The target was a DUF3253 domain-containing protein from Didymodactylos carnosus.

Target sequence: MSIVRIDSIAIRDSLLKFGEKRGLTKTFCPSEVARQLYGEKDEGWRELMQPVRDEAKKLINENLLVCIQQGQITDIEKARGPIRLQIKK

Starting nanobody, numbered sequentially along its chain: DVQLQASGGGSVQAGGSLRLSCVASQNIEDFFNQGWYRQVPGSQRERVALIIDSSKQYAGSVEGRFTISRDNAKNSIYLQMNNLKPEDSAVYYCRANDFKPYWGQGTQVTVSS

This is the structural model for those sequences.
Amino acid sequence: MSIVRIDSIAIRDSLLKFGEKRGLTKTFCPSEVARQLYGEKDEGWRELMQPVRDEAKKLINENLLVCIQQGQITDIEKARGPIRLQIKK
Amino acid sequence: DVQLQASGGGSVQAGGSLRLSCVASQNIEDFFNQGWYRQVPGSQRERVALIIDSSKQYAGSVEGRFTISRDNAKNSIYLQMNNLKPEDSAVYYCRANDFKPYWGQGTQVTVSS
Repeated sequence: MSIVRIDSIAIRDSLLKFGEKRGLTKTFCPSEVARQLYGEKDEGWRELMQPVRDEAKKLINENLLVCIQQGQITDIEKARGPIRLQIKK
Repeated sequence: DVQLQASGGGSVQAGGSLRLSCVASQNIEDFFNQGWYRQVPGSQRERVALIIDSSKQYAGSVEGRFTISRDNAKNSIYLQMNNLKPEDSAVYYCRANDFKPYWGQGTQVTVSS
């Protein structure tokens, strides 16, 4: 079933767990989180991409994550194209 | 590698209950998520229930009837299935998902009308 209802708390918890497991020196992308939350082989994880980005933005505003693009900390609101996330101390 | 052993399947009449268990060979609490999936022959495996840290998610077709739980001291996850229907008949697989997924061998659930 491609219709997946994953609430924002679950998305938030997954983002933080990814950051924790990757640590302070590595990054992860929103699509990794969406794929893990979705858990099926089809393309339905794409429907989670916007909710994942929305929750990532909240965590960045809380100073829990940073947005990285081409090795640089970037404003997630202004970033164009693929982004990475990293846990903040 | 992590090994998962699922059990608790069987045959039951519609309206009945079953409890599935899945024991991991190590602590899986820190994995990204843990869950139950099911598959009928000829179909893709579908997600039934998922634990993501403190959150639980269910497929709409089982919400209100199934309950997933985790006992970290026993490295186990469970699926309590109540008010079973013939369409719940499937092989049920537990999954512990870290940087790669680990699957149990499956346990058959058969619900007769």

All structures and binding outcomes described here were computed, not measured.

The first trial, F32N/F99Y, placed predicted binding below that of the starting design. Binder F32 in CDR1 had packed against target K17, F18 and K21, and F99 in CDR3 against K21. The variant had no reliable pose. Both substitutions added polarity where rings had met a largely nonpolar surface, but their effects could not be separated.

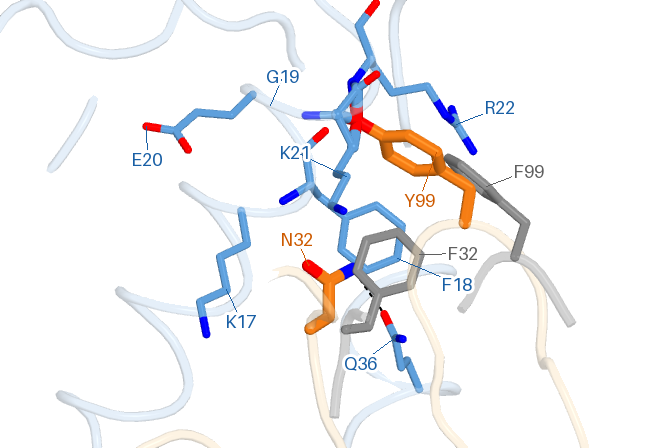
F32N/F99Y near target K17, F18 and K21, with old side chains gray, new ones orange and target residues blue. Each close-up shows one of several predicted models, with close polar atoms joined by dashes; a bond that most other predictions lack is treated as absent in the text.

With F99L alone, the binder was expected to bind worse than the starting design. No dependable pose emerged. Leucine remained hydrophobic, so the flat ring's fit against target K21 probably mattered.

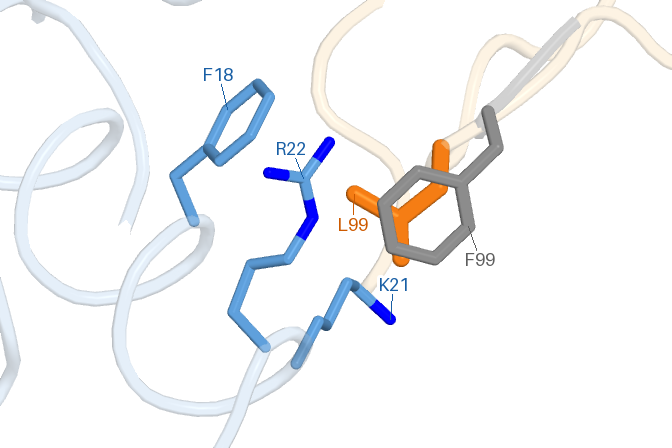
F99L near target F18, K21 and R22.

Modelled binding rose after I52V/D53N in CDR2, and this design became the current lead. Binder I52 had packed against target A10, S14 and L37, whereas valine retained only A10. D53 had lain against the target's similarly charged D13, and asparagine kept that contact without the charge. Relief of repulsion was a likely benefit, though neither substitution was tested alone. Binder F99 also gained packing against target F18.

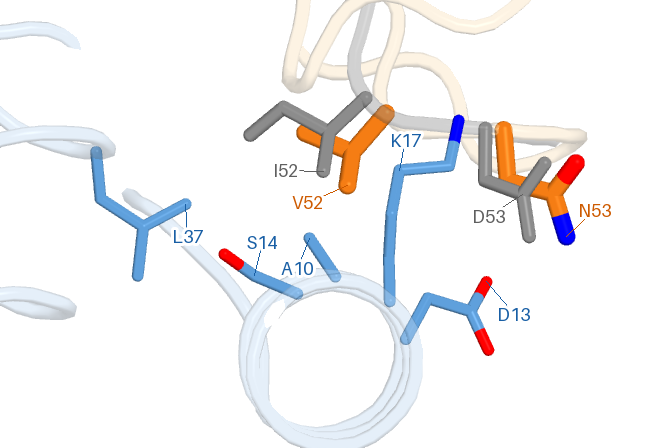
I52V/D53N near target A10, D13, S14 and L37.

N33L/L50F was predicted to be strongly unfavorable relative to the current lead. Binder N33 in CDR1 had hydrogen-bonded to the backbone of target Q36, which a leucine side chain cannot do, while L50 in CDR2 had only grazed target L37. The lost bond or the added bulk could have been responsible, but no reliable pose was available to distinguish them.

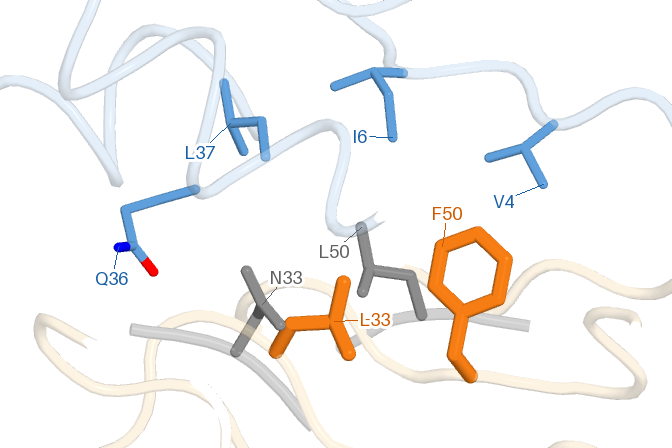
N33L/L50F near target I6, Q36 and L37.

S55A put predicted binding far below the current lead, with no convincing pose. In the starting design, this CDR2 serine had packed against target A10. Alanine lacks only the hydroxyl, which suggested a role for that group that the packing contact did not explain.

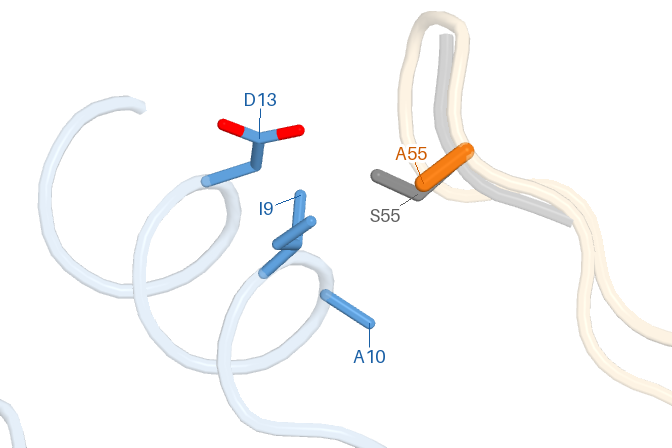
S55A laid onto the earlier design's pose, near target I9, A10 and D13.

With S55G/N97L, the binder was expected to bind much worse, and its placement was again uncertain. Glycine removed the serine side chain, while leucine removed the CDR3 amide that had hydrogen-bonded to target Q36. Since S55A alone had been so costly, the decline could not be assigned to N97L.

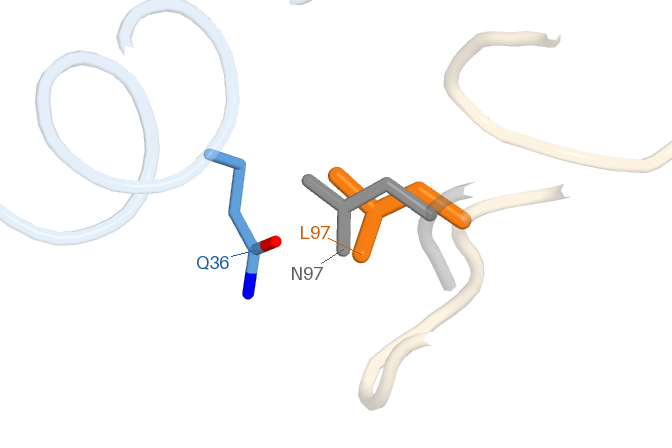
N97L near target Q36.

Modelled binding fell after E29Y in CDR1. The glutamate had only brushed target K17, and tyrosine found no lasting contact. Elsewhere, binder R47 lost its hydrogen bond to the backbone of target L37, and F99 lost its packing against target F18. The cost may have been indirect, or may have reflected the loss of negative charge near a lysine.

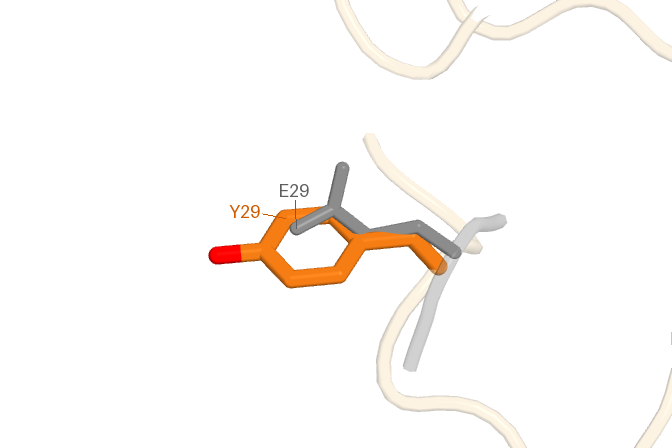
E29Y, with no target residue close enough to be drawn.

F99P was computed to be strongly unfavorable and gave no trustworthy pose. In the current lead, F99 packed against target F18 and K21 and made a backbone hydrogen bond to target Q36. Proline lacks both the aromatic ring and a backbone NH, and it may also have distorted CDR3.

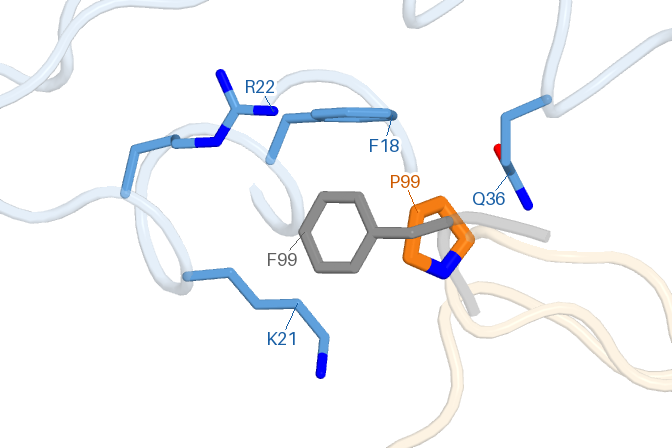
F99P near target F18, K21 and Q36.

N53T left predicted binding about level with the current lead, which was retained. Threonine packed against target D13 as asparagine had, although a few contacts changed elsewhere. In this pose, either small, neutral polar residue seemed adequate beside the aspartate.

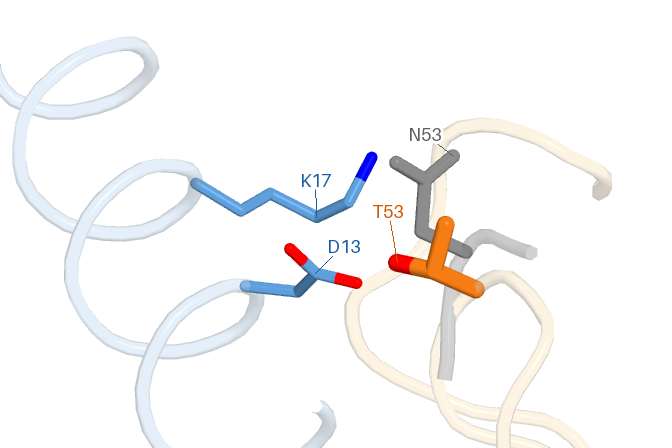
N53T near target D13 and K17.

With Q57L in CDR2, the binder was expected to bind much better, and this design became the current lead. Glutamine had hydrogen-bonded to target D7, whereas leucine packed against target M1, R5 and I6. The pose shifted, and binder N33 gained a hydrogen bond to the backbone of target L37, while framework Y37 gained one to target E40. The benefit may therefore have come as much from repositioning as from local packing.

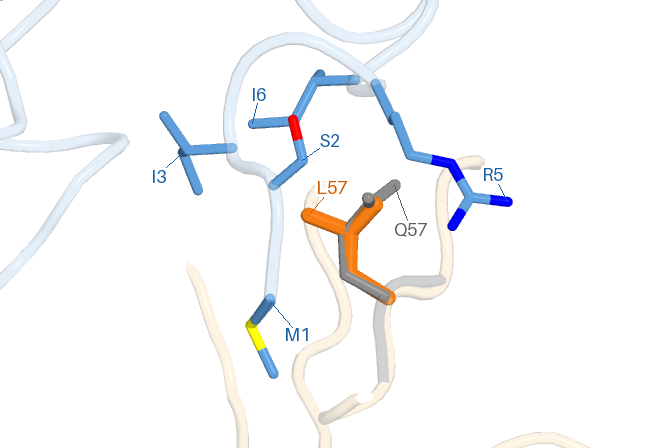
Q57L near target M1, R5 and I6, with the old binder laid onto the new pose.

Modelled binding dropped sharply after F32L/N97T. Binder L32 still packed against target K17, F18 and K21 but no longer against Q36, and T97 merely brushed Q36, where asparagine had made hydrogen bonds. The pose moved, and binder N33 lost its bonds to the backbone of target Q36 and L37. Together, the smaller side chains apparently loosened the hold on this helix end.

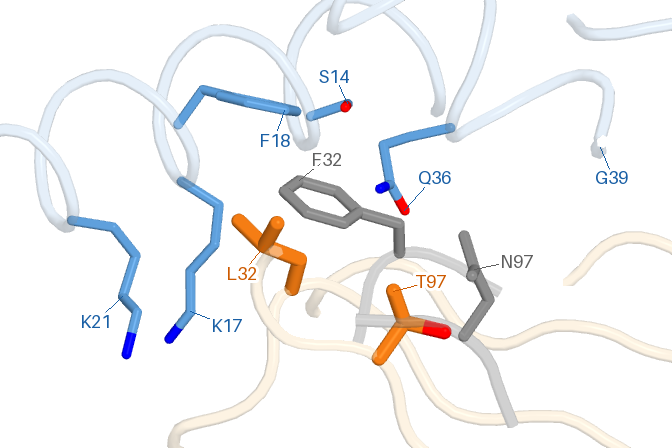
F32L/N97T near target K17, F18, K21 and Q36.

F99Y, this time alone, was predicted to be strongly unfavorable. Tyrosine kept the packing against target K21 but lost both the F18 contact and the backbone hydrogen bond to target Q36. Taken with the leucine and proline results, this suggested a snug site suited to an aromatic ring without a hydroxyl.

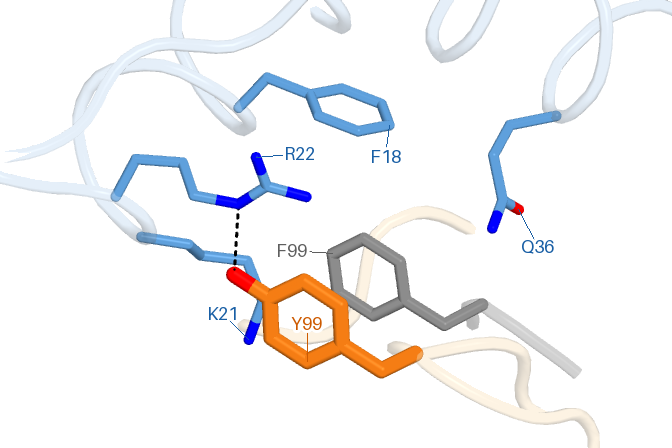
F99Y near target F18, K21 and Q36.

L50T placed predicted binding far below the current lead. In the lead's pose, binder L50 packed against target M1. The shorter, more polar threonine made no persistent contact, and binder S55 lost its packing against target I6. Leucine's nonpolar reach probably helped seat CDR2 against the target's N-terminal segment.

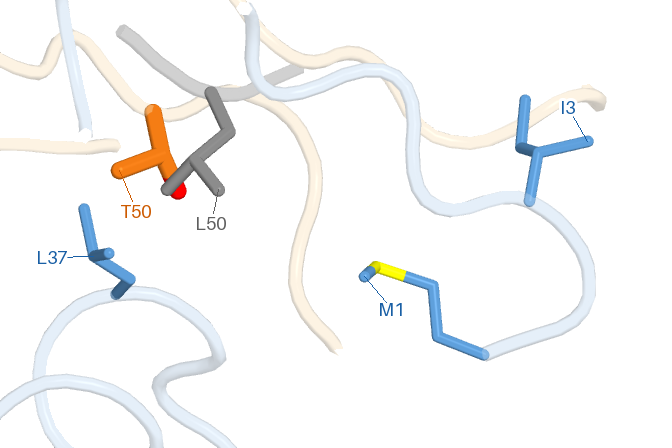
L50T near target M1, I3 and L37.

With N53T, now tested on the lead containing L57, the binder was expected to bind worse. Here N53 hydrogen-bonded to target S14, K17 and the backbone of A10, while threonine only packed against D13. The pose shifted, and binder N33 lost its bonds to the target backbone. A substitution tolerated earlier had become costly, presumably because the amide now had more partners.

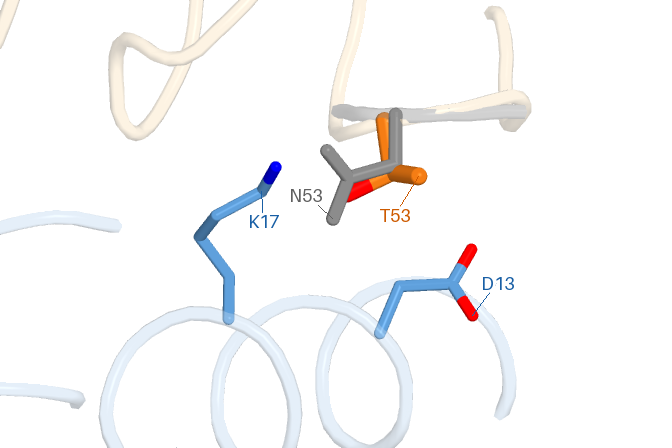
N53T near target D13 and K17, with the old binder laid onto the new pose.

Modelled binding fell steeply after L50P, and no reliable pose was found. Proline removed the side chain that had packed against target M1, and its constrained backbone may have disturbed the strand leading into the CDR2 loop.

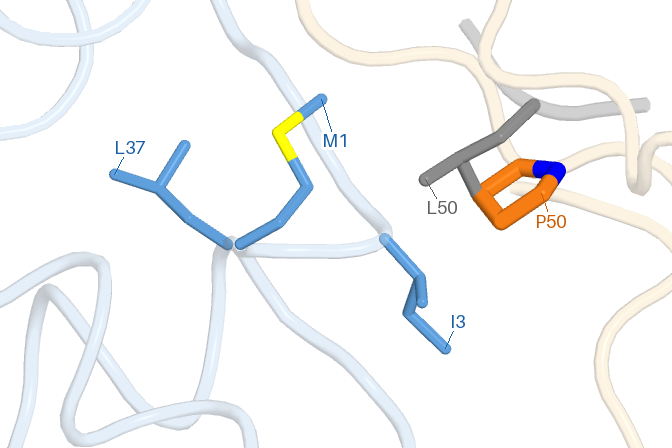
L50P near target M1, I3 and L37.

S54L in CDR2 was computed to be strongly unfavorable. Serine had lightly touched target D7, I9 and A10, whereas leucine only grazed D13. The binder moved, losing hydrogen bonds that included the one from its Y37 to target E40. The larger side chain probably did not fit the lead's close approach to the helix.

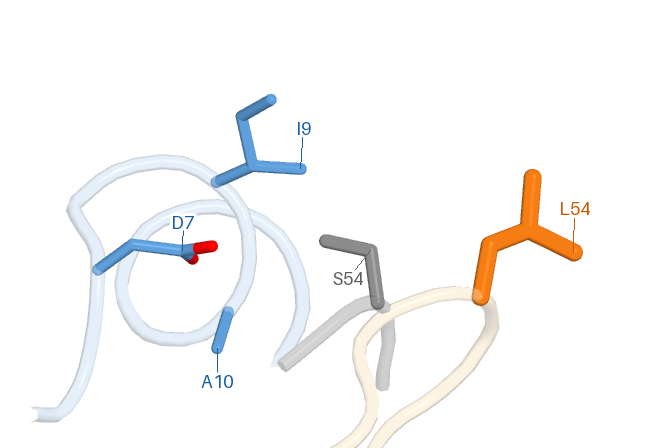
S54L near target D7, I9 and A10.

L57N raised predicted binding above the current lead and was carried forward. Leucine's packing against target M1, R5 and I6 gave way to packing against V4 and a hydrogen bond to the backbone of R5. Binder L50 also gained contact with V4, although N53 lost some bonds. Since both leucine and asparagine outperformed the longer glutamine, length and shape seemed more important here than hydrophobicity.

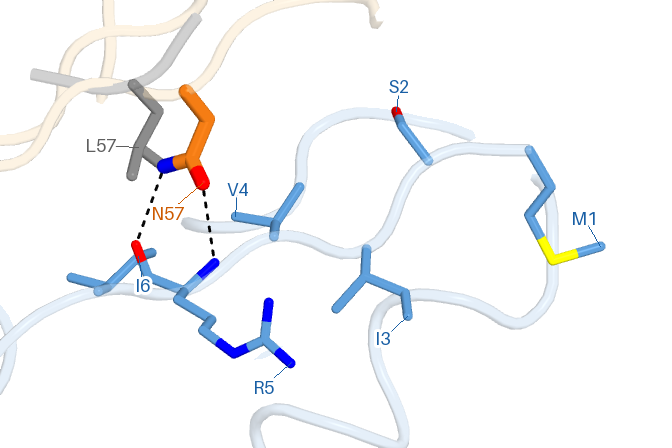
L57N near target M1, V4, R5 and I6.

This design, carrying I52V/D53N/Q57N relative to the start, was the best overall, with a confidently modelled interface and far better predicted binding than the starting nanobody.

Final sequence: DVQLQASGGGSVQAGGSLRLSCVASQNIEDFFNQGWYRQVPGSQRERVALIVNSSKNYAGSVEGRFTISRDNAKNSIYLQMNNLKPEDSAVYYCRANDFKPYWGQGTQVTVSS

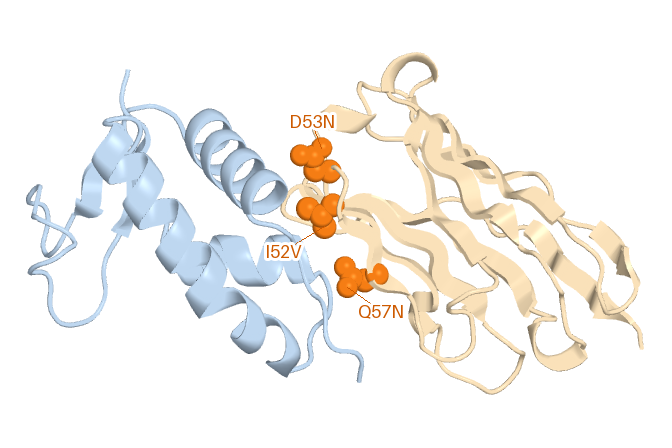
The final complex, with the target pale blue, the binder pale orange and side chains that differ from the start shown as orange spheres.

The predictions favored phenylalanines at binder positions 32 and 99, packed against target F18 and K21, with the clearest evidence at 99. They favored keeping asparagines at 33 and 97 to hydrogen-bond with the helix end at target Q36 and L37, although these positions were changed only in pairs. Charged contacts from binder D98 to target K21 and from R47 to target E40 were present but untested.

Along the target's N-terminal segment and first helix, the predictions favored a compact CDR2. This comprised leucine at 50 against target V4, valine at 52 against I6, a neutral amide at 53 beside D13, a small residue at 54, a serine at 55 hydrogen-bonding to D7, and asparagine at 57 reaching the R5 backbone. They argued against replacing F99 or L50, adding bulk at 29 or 54, removing the S55 hydroxyl and, less certainly, placing a negative charge beside target D13.